The binder covered a largely helical surface of a tyrosine specific protein phosphatases domain-containing protein from a Nitrospirota bacterium. There, a small hydrophobic patch lay among acidic and basic side chains, with a strand along one edge.

Target sequence: MHPINEFLAVGNAQDAAKPAQFITVVLNVAAENEVAPPAGRAYTWIPFKEFAEADPVQLDEAVEWLEQREKGNRLIVCCRAGMGRSVSVAIAYLCLVKAMLYEEAVKLVSARRPGATPLPNLEATICFVKTLRDKRNGKT

Starting nanobody (VHH): QVQLVESGGGLVRTGGSLRLSCAASGSTSSIYSWKWYRQAPGLQREWIATIWDSGNVNYASSVEGRFTGSRENEETVYLYLNNLEPEDTAVYYCEVILYGTYELYWGQGTQVTVSS

Backbone model:
Amino acid sequence: MHPINEFLAVGNAQDAAKPAQFITVVLNVAAENEVAPPAGRAYTWIPFKEFAEADPVQLDEAVEWLEQREKGNRLIVCCRAGMGRSVSVAIAYLCLVKAMLYEEAVKLVSARRPGATPLPNLEATICFVKTLRDKRNGKT
Amino acid sequence: QVQLVESGGGLVRTGGSLRLSCAASGSTSSIYSWKWYRQAPGLQREWIATIWDSGNVNYASSVEGRFTGSRENEETVYLYLNNLEPEDTAVYYCEVILYGTYELYWGQGTQVTVSS
């Protein structure tokens, strides 16, 4: 696994199945690799396709699910290799939750995870998620 | 275009249960996801659960293990609220997102009040 910051890491399929003991929250985004929930952790599966643009509704939910579980926890986002889908969710989290500029989020994640390859058109997908969230918050 | 009507809210004691319904009409064949939100007075709208067209359901941490979402058919979903606490008091809203266009529709909401 590769720590991105003090609470968030990215990982591969083995990290989803057998996370490190200090990891308390596991998000699996590999559509091809549903695993049994690791004991003693919060766990969910949101299946992203490998090498394709992230679906904005799935990306929005992945970030929301993690955000609600950030406080007091150590989070990991996992896909097959920990290079594409998991990295893309991590970048989206930094942008949507931590208000980081996209270029800065990509630089941080790429520095902490060598070989990071964000999914196609990720910046545009994140912008669309911001639009969905704004619509929800602007309506009562 | 889609119209949504939530129902099933009411007054219940702590520890009680309710079943909320969201009924859709109009162009319902394009519904991609059904989401439940709630809003307590003076607070921001809070995501509660998502029911995907696959039948898979994801939950907010605050309700996981107590609430259960299910899809009845292409036009109706339910949210079963169990072990209710006063903190669950809110207006509960249904949102749908359409496949392809990602258009959002909301219902009017249904009031849930949990008394101590």

Numbering ran sequentially along each chain and followed no antibody scheme. All structures and outcomes came from computation, not from experiment. Each design was compared with the best so far, the template, which was initially the starting nanobody.

The first design, Y99R/G100E, changed two CDR3 residues that had no lasting contact with the target. It outperformed the starting nanobody in silico and became the template. Neither new side chain engaged the target, so their contacts did not explain the gain, although binder Asn56 acquired a hydrogen bond to the backbone of target Trp45.

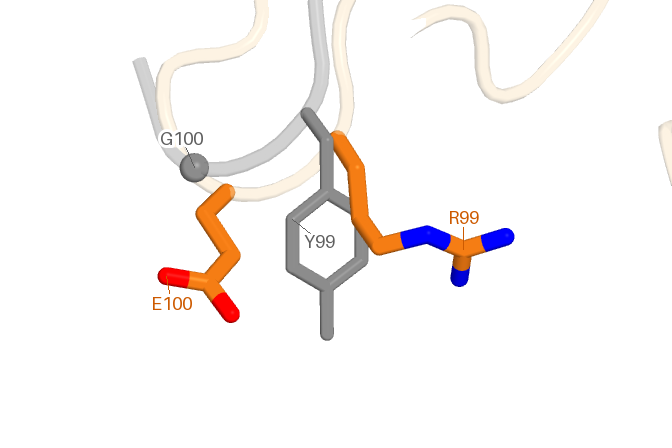
Y99R/G100E, with old side chains in gray and new ones in orange; target residues, otherwise blue, were too distant to draw. Each close-up shows one of several predicted models, with close polar atoms joined by dashes; a bond that most other predictions lack is treated as absent in the text.

Y32T/S33K/Y59I replaced Tyr32, which hydrogen-bonded to target Asp55 and lay against Val57; Ser33, which grazed that valine; and Tyr59, whose backbone bonded to target Arg69. Predicted affinity decreased sharply. Thr32 and Ile59 made no stable contacts, the binder shifted, and its Trp52 left target Val57 and Gln58. Losing the Tyr32 ring may have unseated CDR1, though no substitution was isolated.

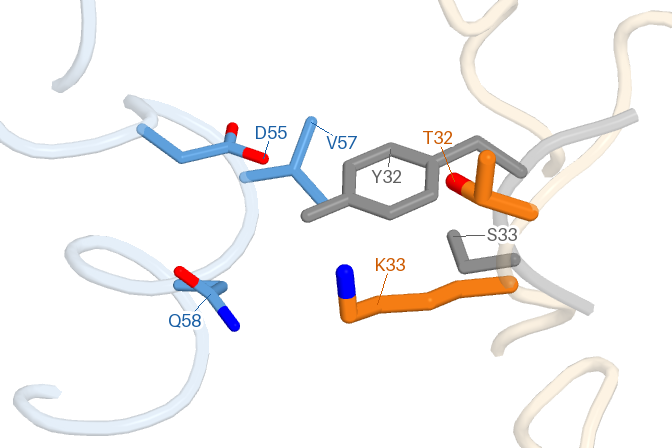
Y32T/S33K beside target Asp55, Val57 and Gln58.

In CDR2, W52Y/N58R exchanged Trp52, which covered target Val57, Gln58 and Glu61, and Asn58, which bonded to target Thr44 and touched Glu61. The pair was computed to be unfavorable. Arg58 added contacts, including a salt bridge to target Glu61, but Tyr52 reached only that glutamate. The coverage lost with the smaller ring probably outweighed the additions.

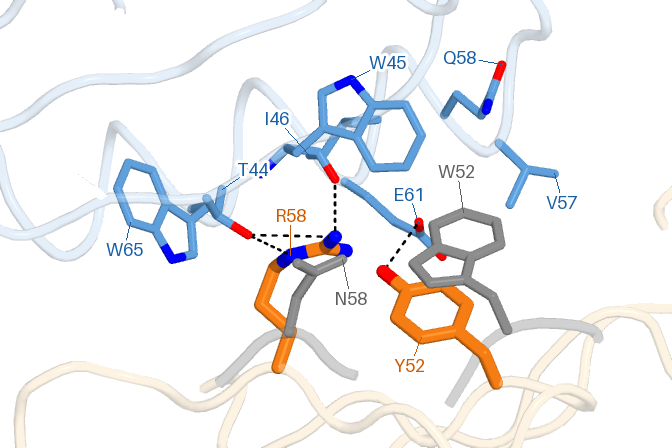
W52Y/N58R with target Thr44, Trp45, Val57, Gln58 and Glu61.

I97V/Y102W altered CDR3, where Ile97 rested on target Val57 and Tyr102 on target Pro56, Val57 and Phe128. This design was expected to be a much weaker binder. Both new residues kept the same partners, leaving the cause unclear; a shorter aliphatic chain and a bulkier ring may have fitted the hydrophobic patch less closely.

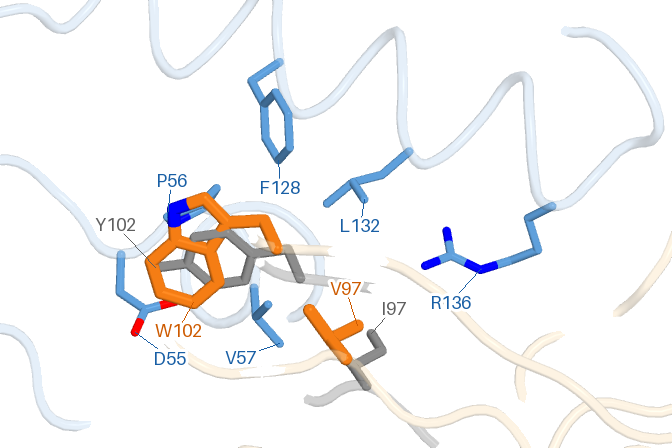
I97V/Y102W against target Pro56, Val57 and Phe128.

S33M/N58R revisited Ser33, at the fringe of target Val57, and Asn58, next to target Thr44 and Glu61. Predicted affinity was essentially unchanged, and the template stayed. Met33 settled against the valine and Arg58 paired with the glutamate, but binder Lys35 and Thr50 lost their bonds to that same glutamate. Gains and losses may have cancelled.

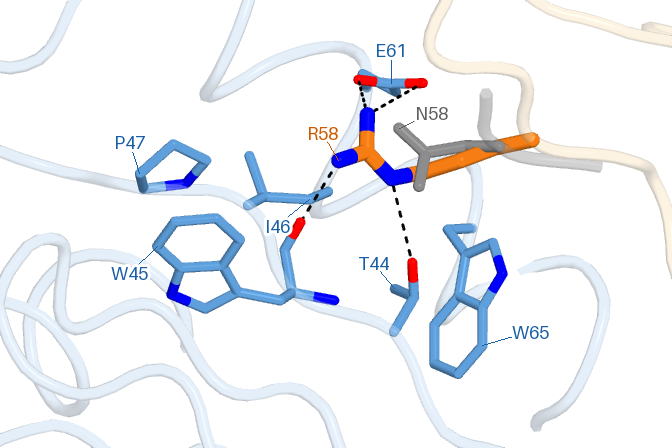
N58R among target Thr44, Trp45, Ile46, Glu61 and Trp65.

N58S/E95D/Y102M changed Asn58 at target Thr44, Glu95 in its salt bridge with target Arg136, and Tyr102 on the hydrophobic patch. It underperformed badly in silico. Ser58 bonded to target Glu61 instead, Asp95 kept the bridge, and Met102 lost target Val57. A flexible chain was plausibly a poor replacement for a flat ring, though all three substitutions could have contributed.

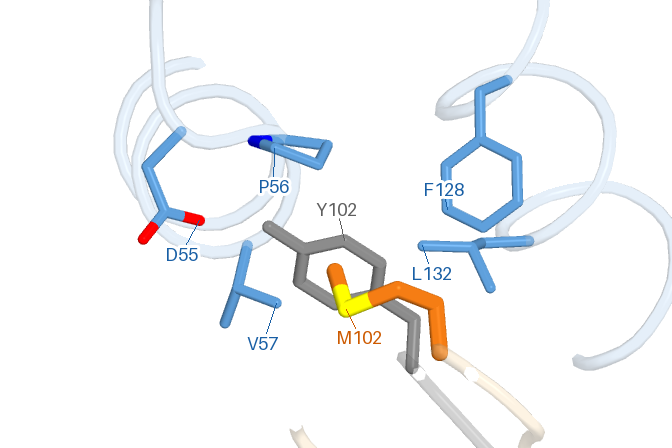
Y102M near target Pro56, Val57 and Phe128.

N56R replaced only the CDR2 asparagine bonded to the backbone of target Trp45. Predicted affinity increased, and the substitution was carried forward. Arg56 preserved that bond and formed a salt bridge with target Glu61, while binder Lys35 and Thr50 lost their bonds to the glutamate. Arginine's length and charge probably helped in this setting by letting it reach both partners.

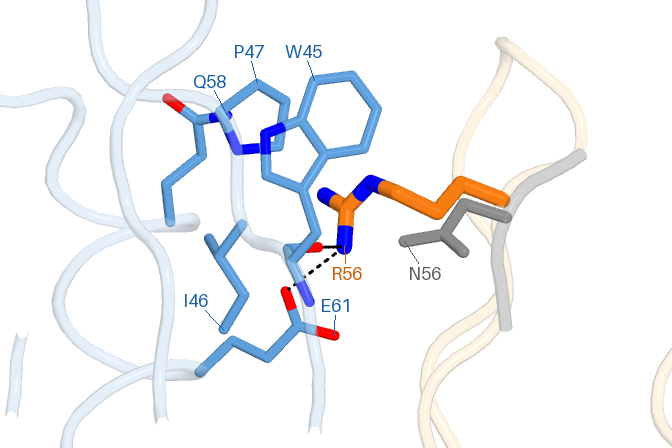
N56R with target Trp45, Pro47 and Glu61.

Y32I/R56M exchanged Tyr32, bonded to target Asp55, and the new Arg56, bonded to target Trp45 and Glu61. Together they were expected to hurt. Ile32 touched only target Val57, while Met56 lay against target Trp45 and Pro47. Neither side chain could donate a hydrogen bond, and nonpolar contact apparently did not compensate.

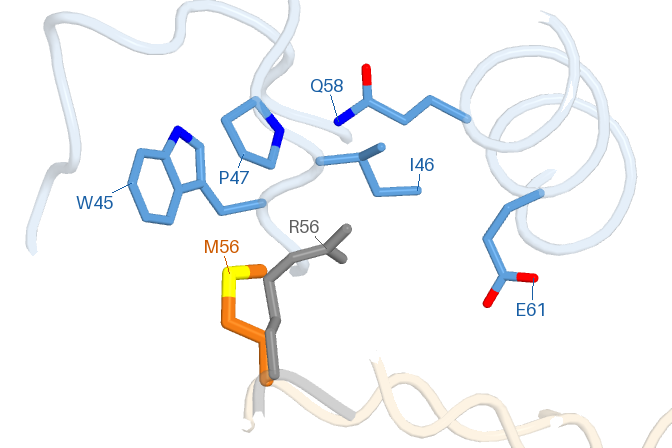
R56M beside target Trp45, Pro47 and Glu61.

S30D/S33T/I97L involved Ser30, which had no regular partner, Ser33, which brushed target Val57, and Ile97, which pressed against it. The combination was computed to be favorable and became the template. All three positions kept their contact patterns, so the source of the gain was uncertain, though leucine may have fitted the valine better. Elsewhere, the salt bridge to target Glu61 passed from binder Arg56 back to Lys35, and binder Arg45 bonded to the backbone of target Arg136.

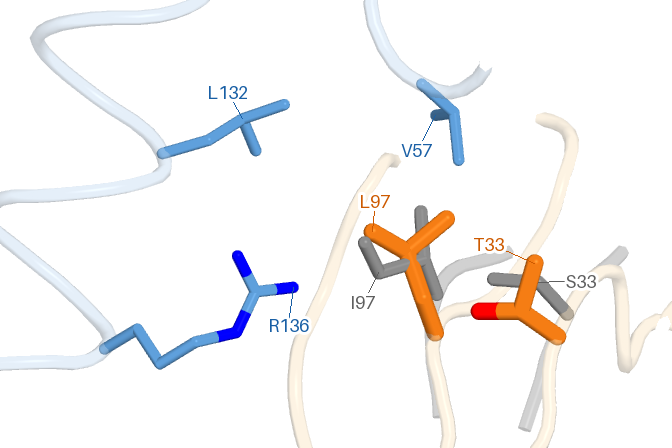
S33T/I97L with target Val57, Leu132 and Arg136.

Y32H/W52I/E95D changed Tyr32 at target Asp55 and Val57, Trp52 across target Val57, Gln58 and Glu61, and Glu95 at target Arg136. A large decrease in predicted affinity followed. His32 kept only the valine, Ile52 only the glutamate, and Asp95 its salt bridge without the accompanying packing. Shrinking two aromatic residues likely left the helix poorly covered.

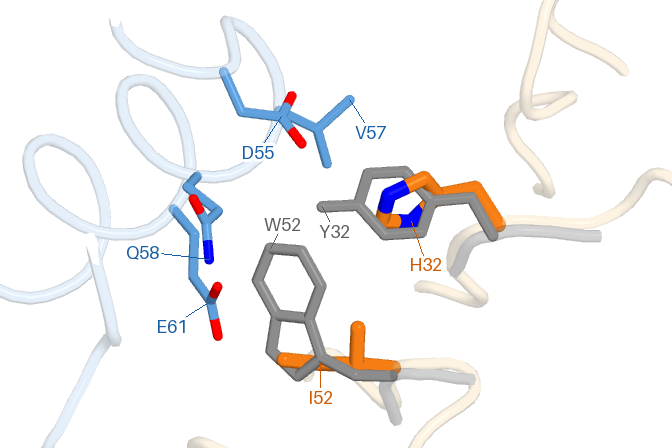
Y32H/W52I facing target Asp55, Val57, Gln58 and Glu61.

T33I/L97I altered two neighbors of target Val57: Thr33, which skimmed it, and Leu97, which sat against it. The design underperformed the template in silico. Both isoleucines contacted the valine, but binder Lys35 and Arg45 lost contacts with target Arg136. This was consistent with a preference for leucine at binder position 97, without proving one.

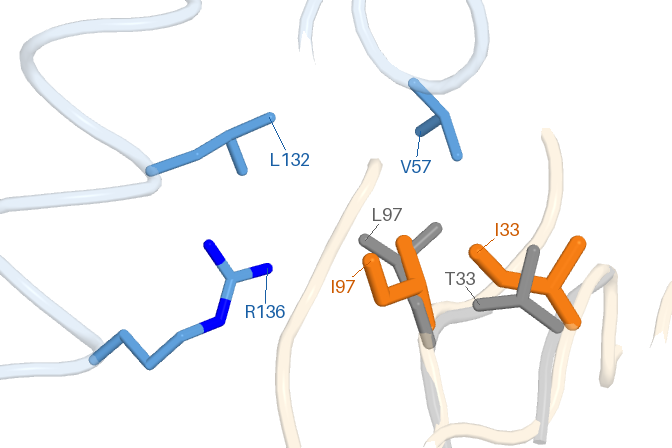
T33I/L97I near target Val57, Leu132 and Arg136.

W52Y/R56T replaced Trp52, spanning target Val57, Gln58 and Glu61, and Arg56, which now lay along target Trp45 and Pro47 while keeping its backbone bond. The result was computed to be strongly unfavorable. Tyr52 again reached only the glutamate, and Thr56 had no persistent contact, suggesting that CDR2 had loosened from both helix and strand.

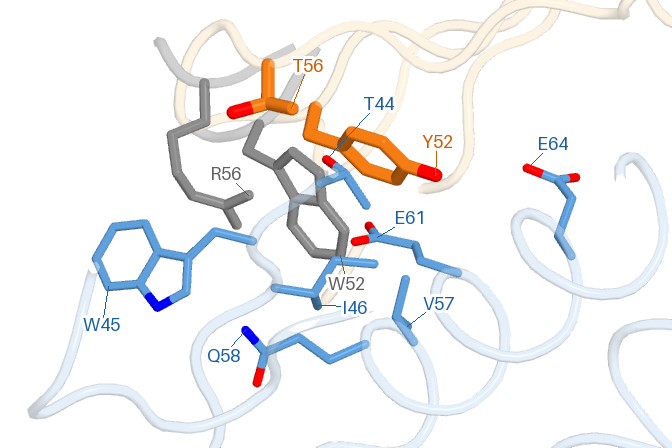
W52Y/R56T with target Trp45, Val57, Gln58 and Glu61.

Y32A/W52F/Y102K changed the three aromatic binder residues surrounding target Val57. The substitutions were expected to hurt greatly. Ala32 lost target Asp55 and scarcely reached the valine, Phe52 kept only target Glu61, and Lys102 only target Phe128. Uncovering the hydrophobic patch from several sides was the likely cost.

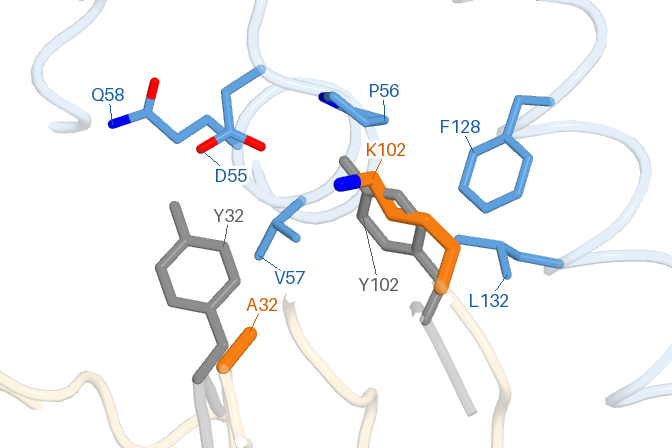
Y32A/Y102K around target Asp55, Pro56, Val57 and Phe128.

W52L changed just the tryptophan lying over target Val57, Gln58 and Glu61. A weaker binder was expected from this substitution. Leu52 contacted only the glutamate. With no other substitution involved, this suggested that hydrophobicity alone was insufficient and that the breadth of the indole ring mattered.

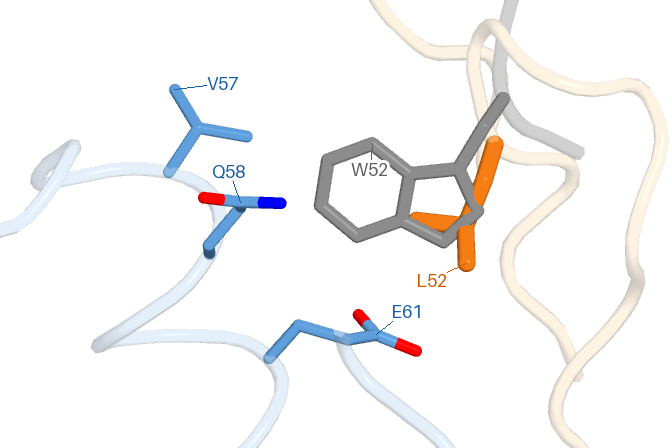
W52L beside target Val57, Gln58 and Glu61.

T33I/R56F/Y102F replaced Thr33 at the edge of target Val57, Arg56 on target Trp45 and Pro47, and Tyr102 on the hydrophobic patch. In silico, it underperformed by a wide margin. Ile33 met the valine and Phe102 retained the tyrosine's packing partners, but Phe56 made only glancing contact with the strand. Its missing backbone bond was one plausible cause, though the added isoleucine or lost tyrosine hydroxyl could also have mattered.

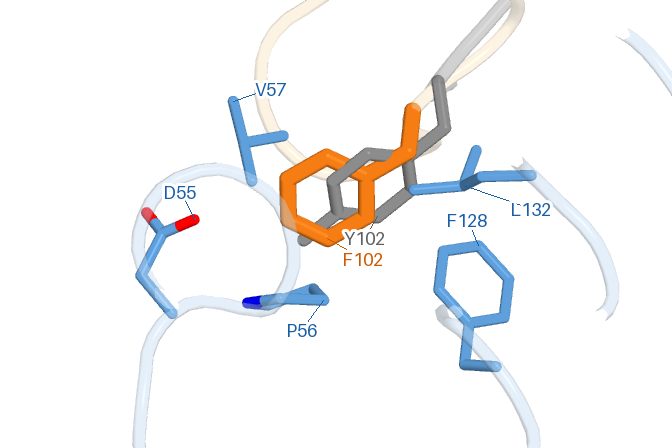
Y102F with target Asp55, Pro56, Val57 and Phe128.

Y102R/L104R exchanged Tyr102, on target Pro56, Val57 and Phe128, and Leu104, against target Lys135 and Arg136. Predicted affinity decreased steeply. The complex could not be modelled reliably, so no new contacts could be assigned. Positive charges probably suited neither the hydrophobic patch nor its basic neighbors.

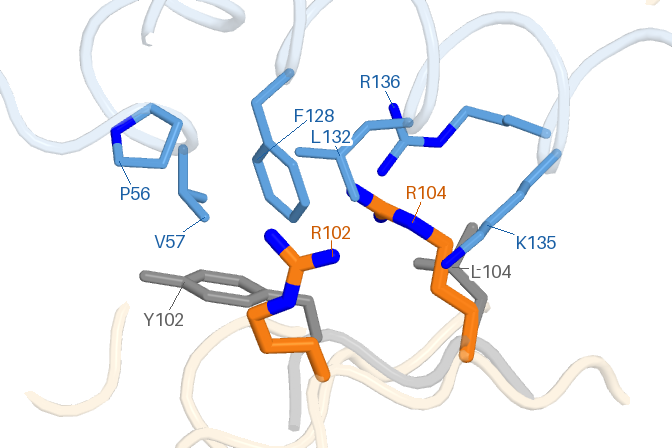
Y102R/L104R, overlaid on the template's pose, near target Val57, Phe128, Lys135 and Arg136.

R56N returned asparagine to the position where arginine bonded to the backbone of target Trp45 and leaned on Trp45 and Pro47. It was computed to be about neutral, and the template kept Arg56. Asn56 lost the packing but held the hydrogen bond. Arginine's earlier advantage may have depended on its salt bridge to target Glu61, already absent from this template.

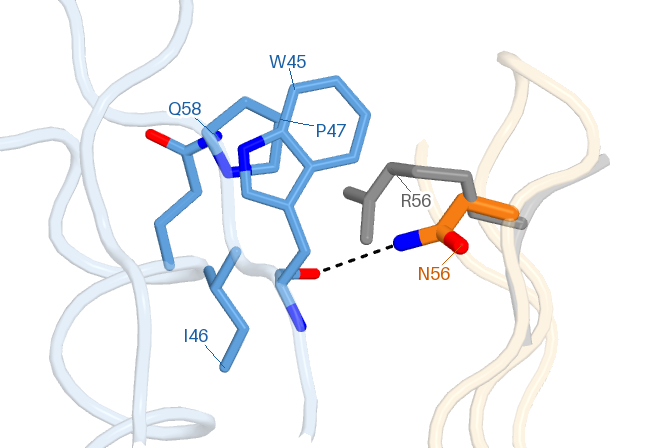
R56N next to target Trp45, Ile46 and Pro47.

W52S/E95Y/Y102V changed Trp52 over target Val57, Gln58 and Glu61, Glu95 paired with target Arg136, and Tyr102 on the hydrophobic patch. The design was expected to be a far weaker binder. Ser52 lost touch with the target, Tyr95 met the arginine without a salt bridge, and Val102 reached only target Phe128. Losses of nonpolar coverage and charge pairing probably added together.

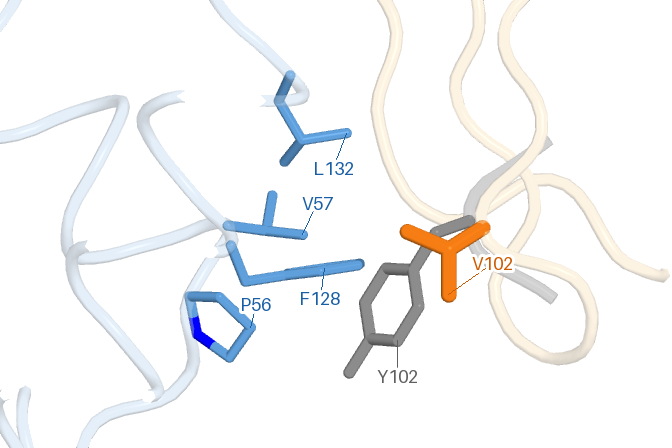
Y102V with target Pro56, Val57, Phe128 and Leu132.

The best design overall carried S30D/S33T/N56R/I97L/Y99R/G100E. It far outperformed the starting nanobody in silico, and its interface was predicted with confidence.

Final sequence: QVQLVESGGGLVRTGGSLRLSCAASGSTSDIYTWKWYRQAPGLQREWIATIWDSGRVNYASSVEGRFTGSRENEETVYLYLNNLEPEDTAVYYCEVLLRETYELYWGQGTQVTVSS

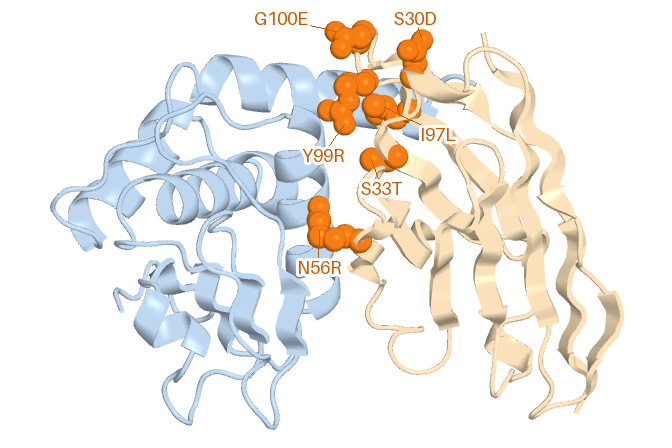
The final complex, with the target in pale blue, the binder in pale orange and side chains differing from the start as orange spheres.

The predictions favored a binder that enclosed target Val57 with Tyr32, Trp52 and Tyr102, supported by an aliphatic residue, possibly best as leucine, at position 97. Evidence was cleanest for Trp52, since the two tyrosines were replaced only alongside other residues. Binder position 56 appeared to need a side chain able to hydrogen-bond to the backbone of target Trp45, as arginine and asparagine did.

Around this core, the favored design paired binder Tyr32 with target Asp55, binder Lys35 with target Glu61, binder Glu64 with target Arg69, and binder Glu95 with target Arg136. Its framework Tyr37, Trp47 and Trp106 added aromatic contacts but were never varied. The predictions argued against smaller residues at binder positions 32 and 52, replacing Tyr102 even with another aromatic, nonpolar residues at 56, and arginines at 102 and 104 together. Extra contacts from binder positions 33 and 58 brought no computed benefit in the combinations tried.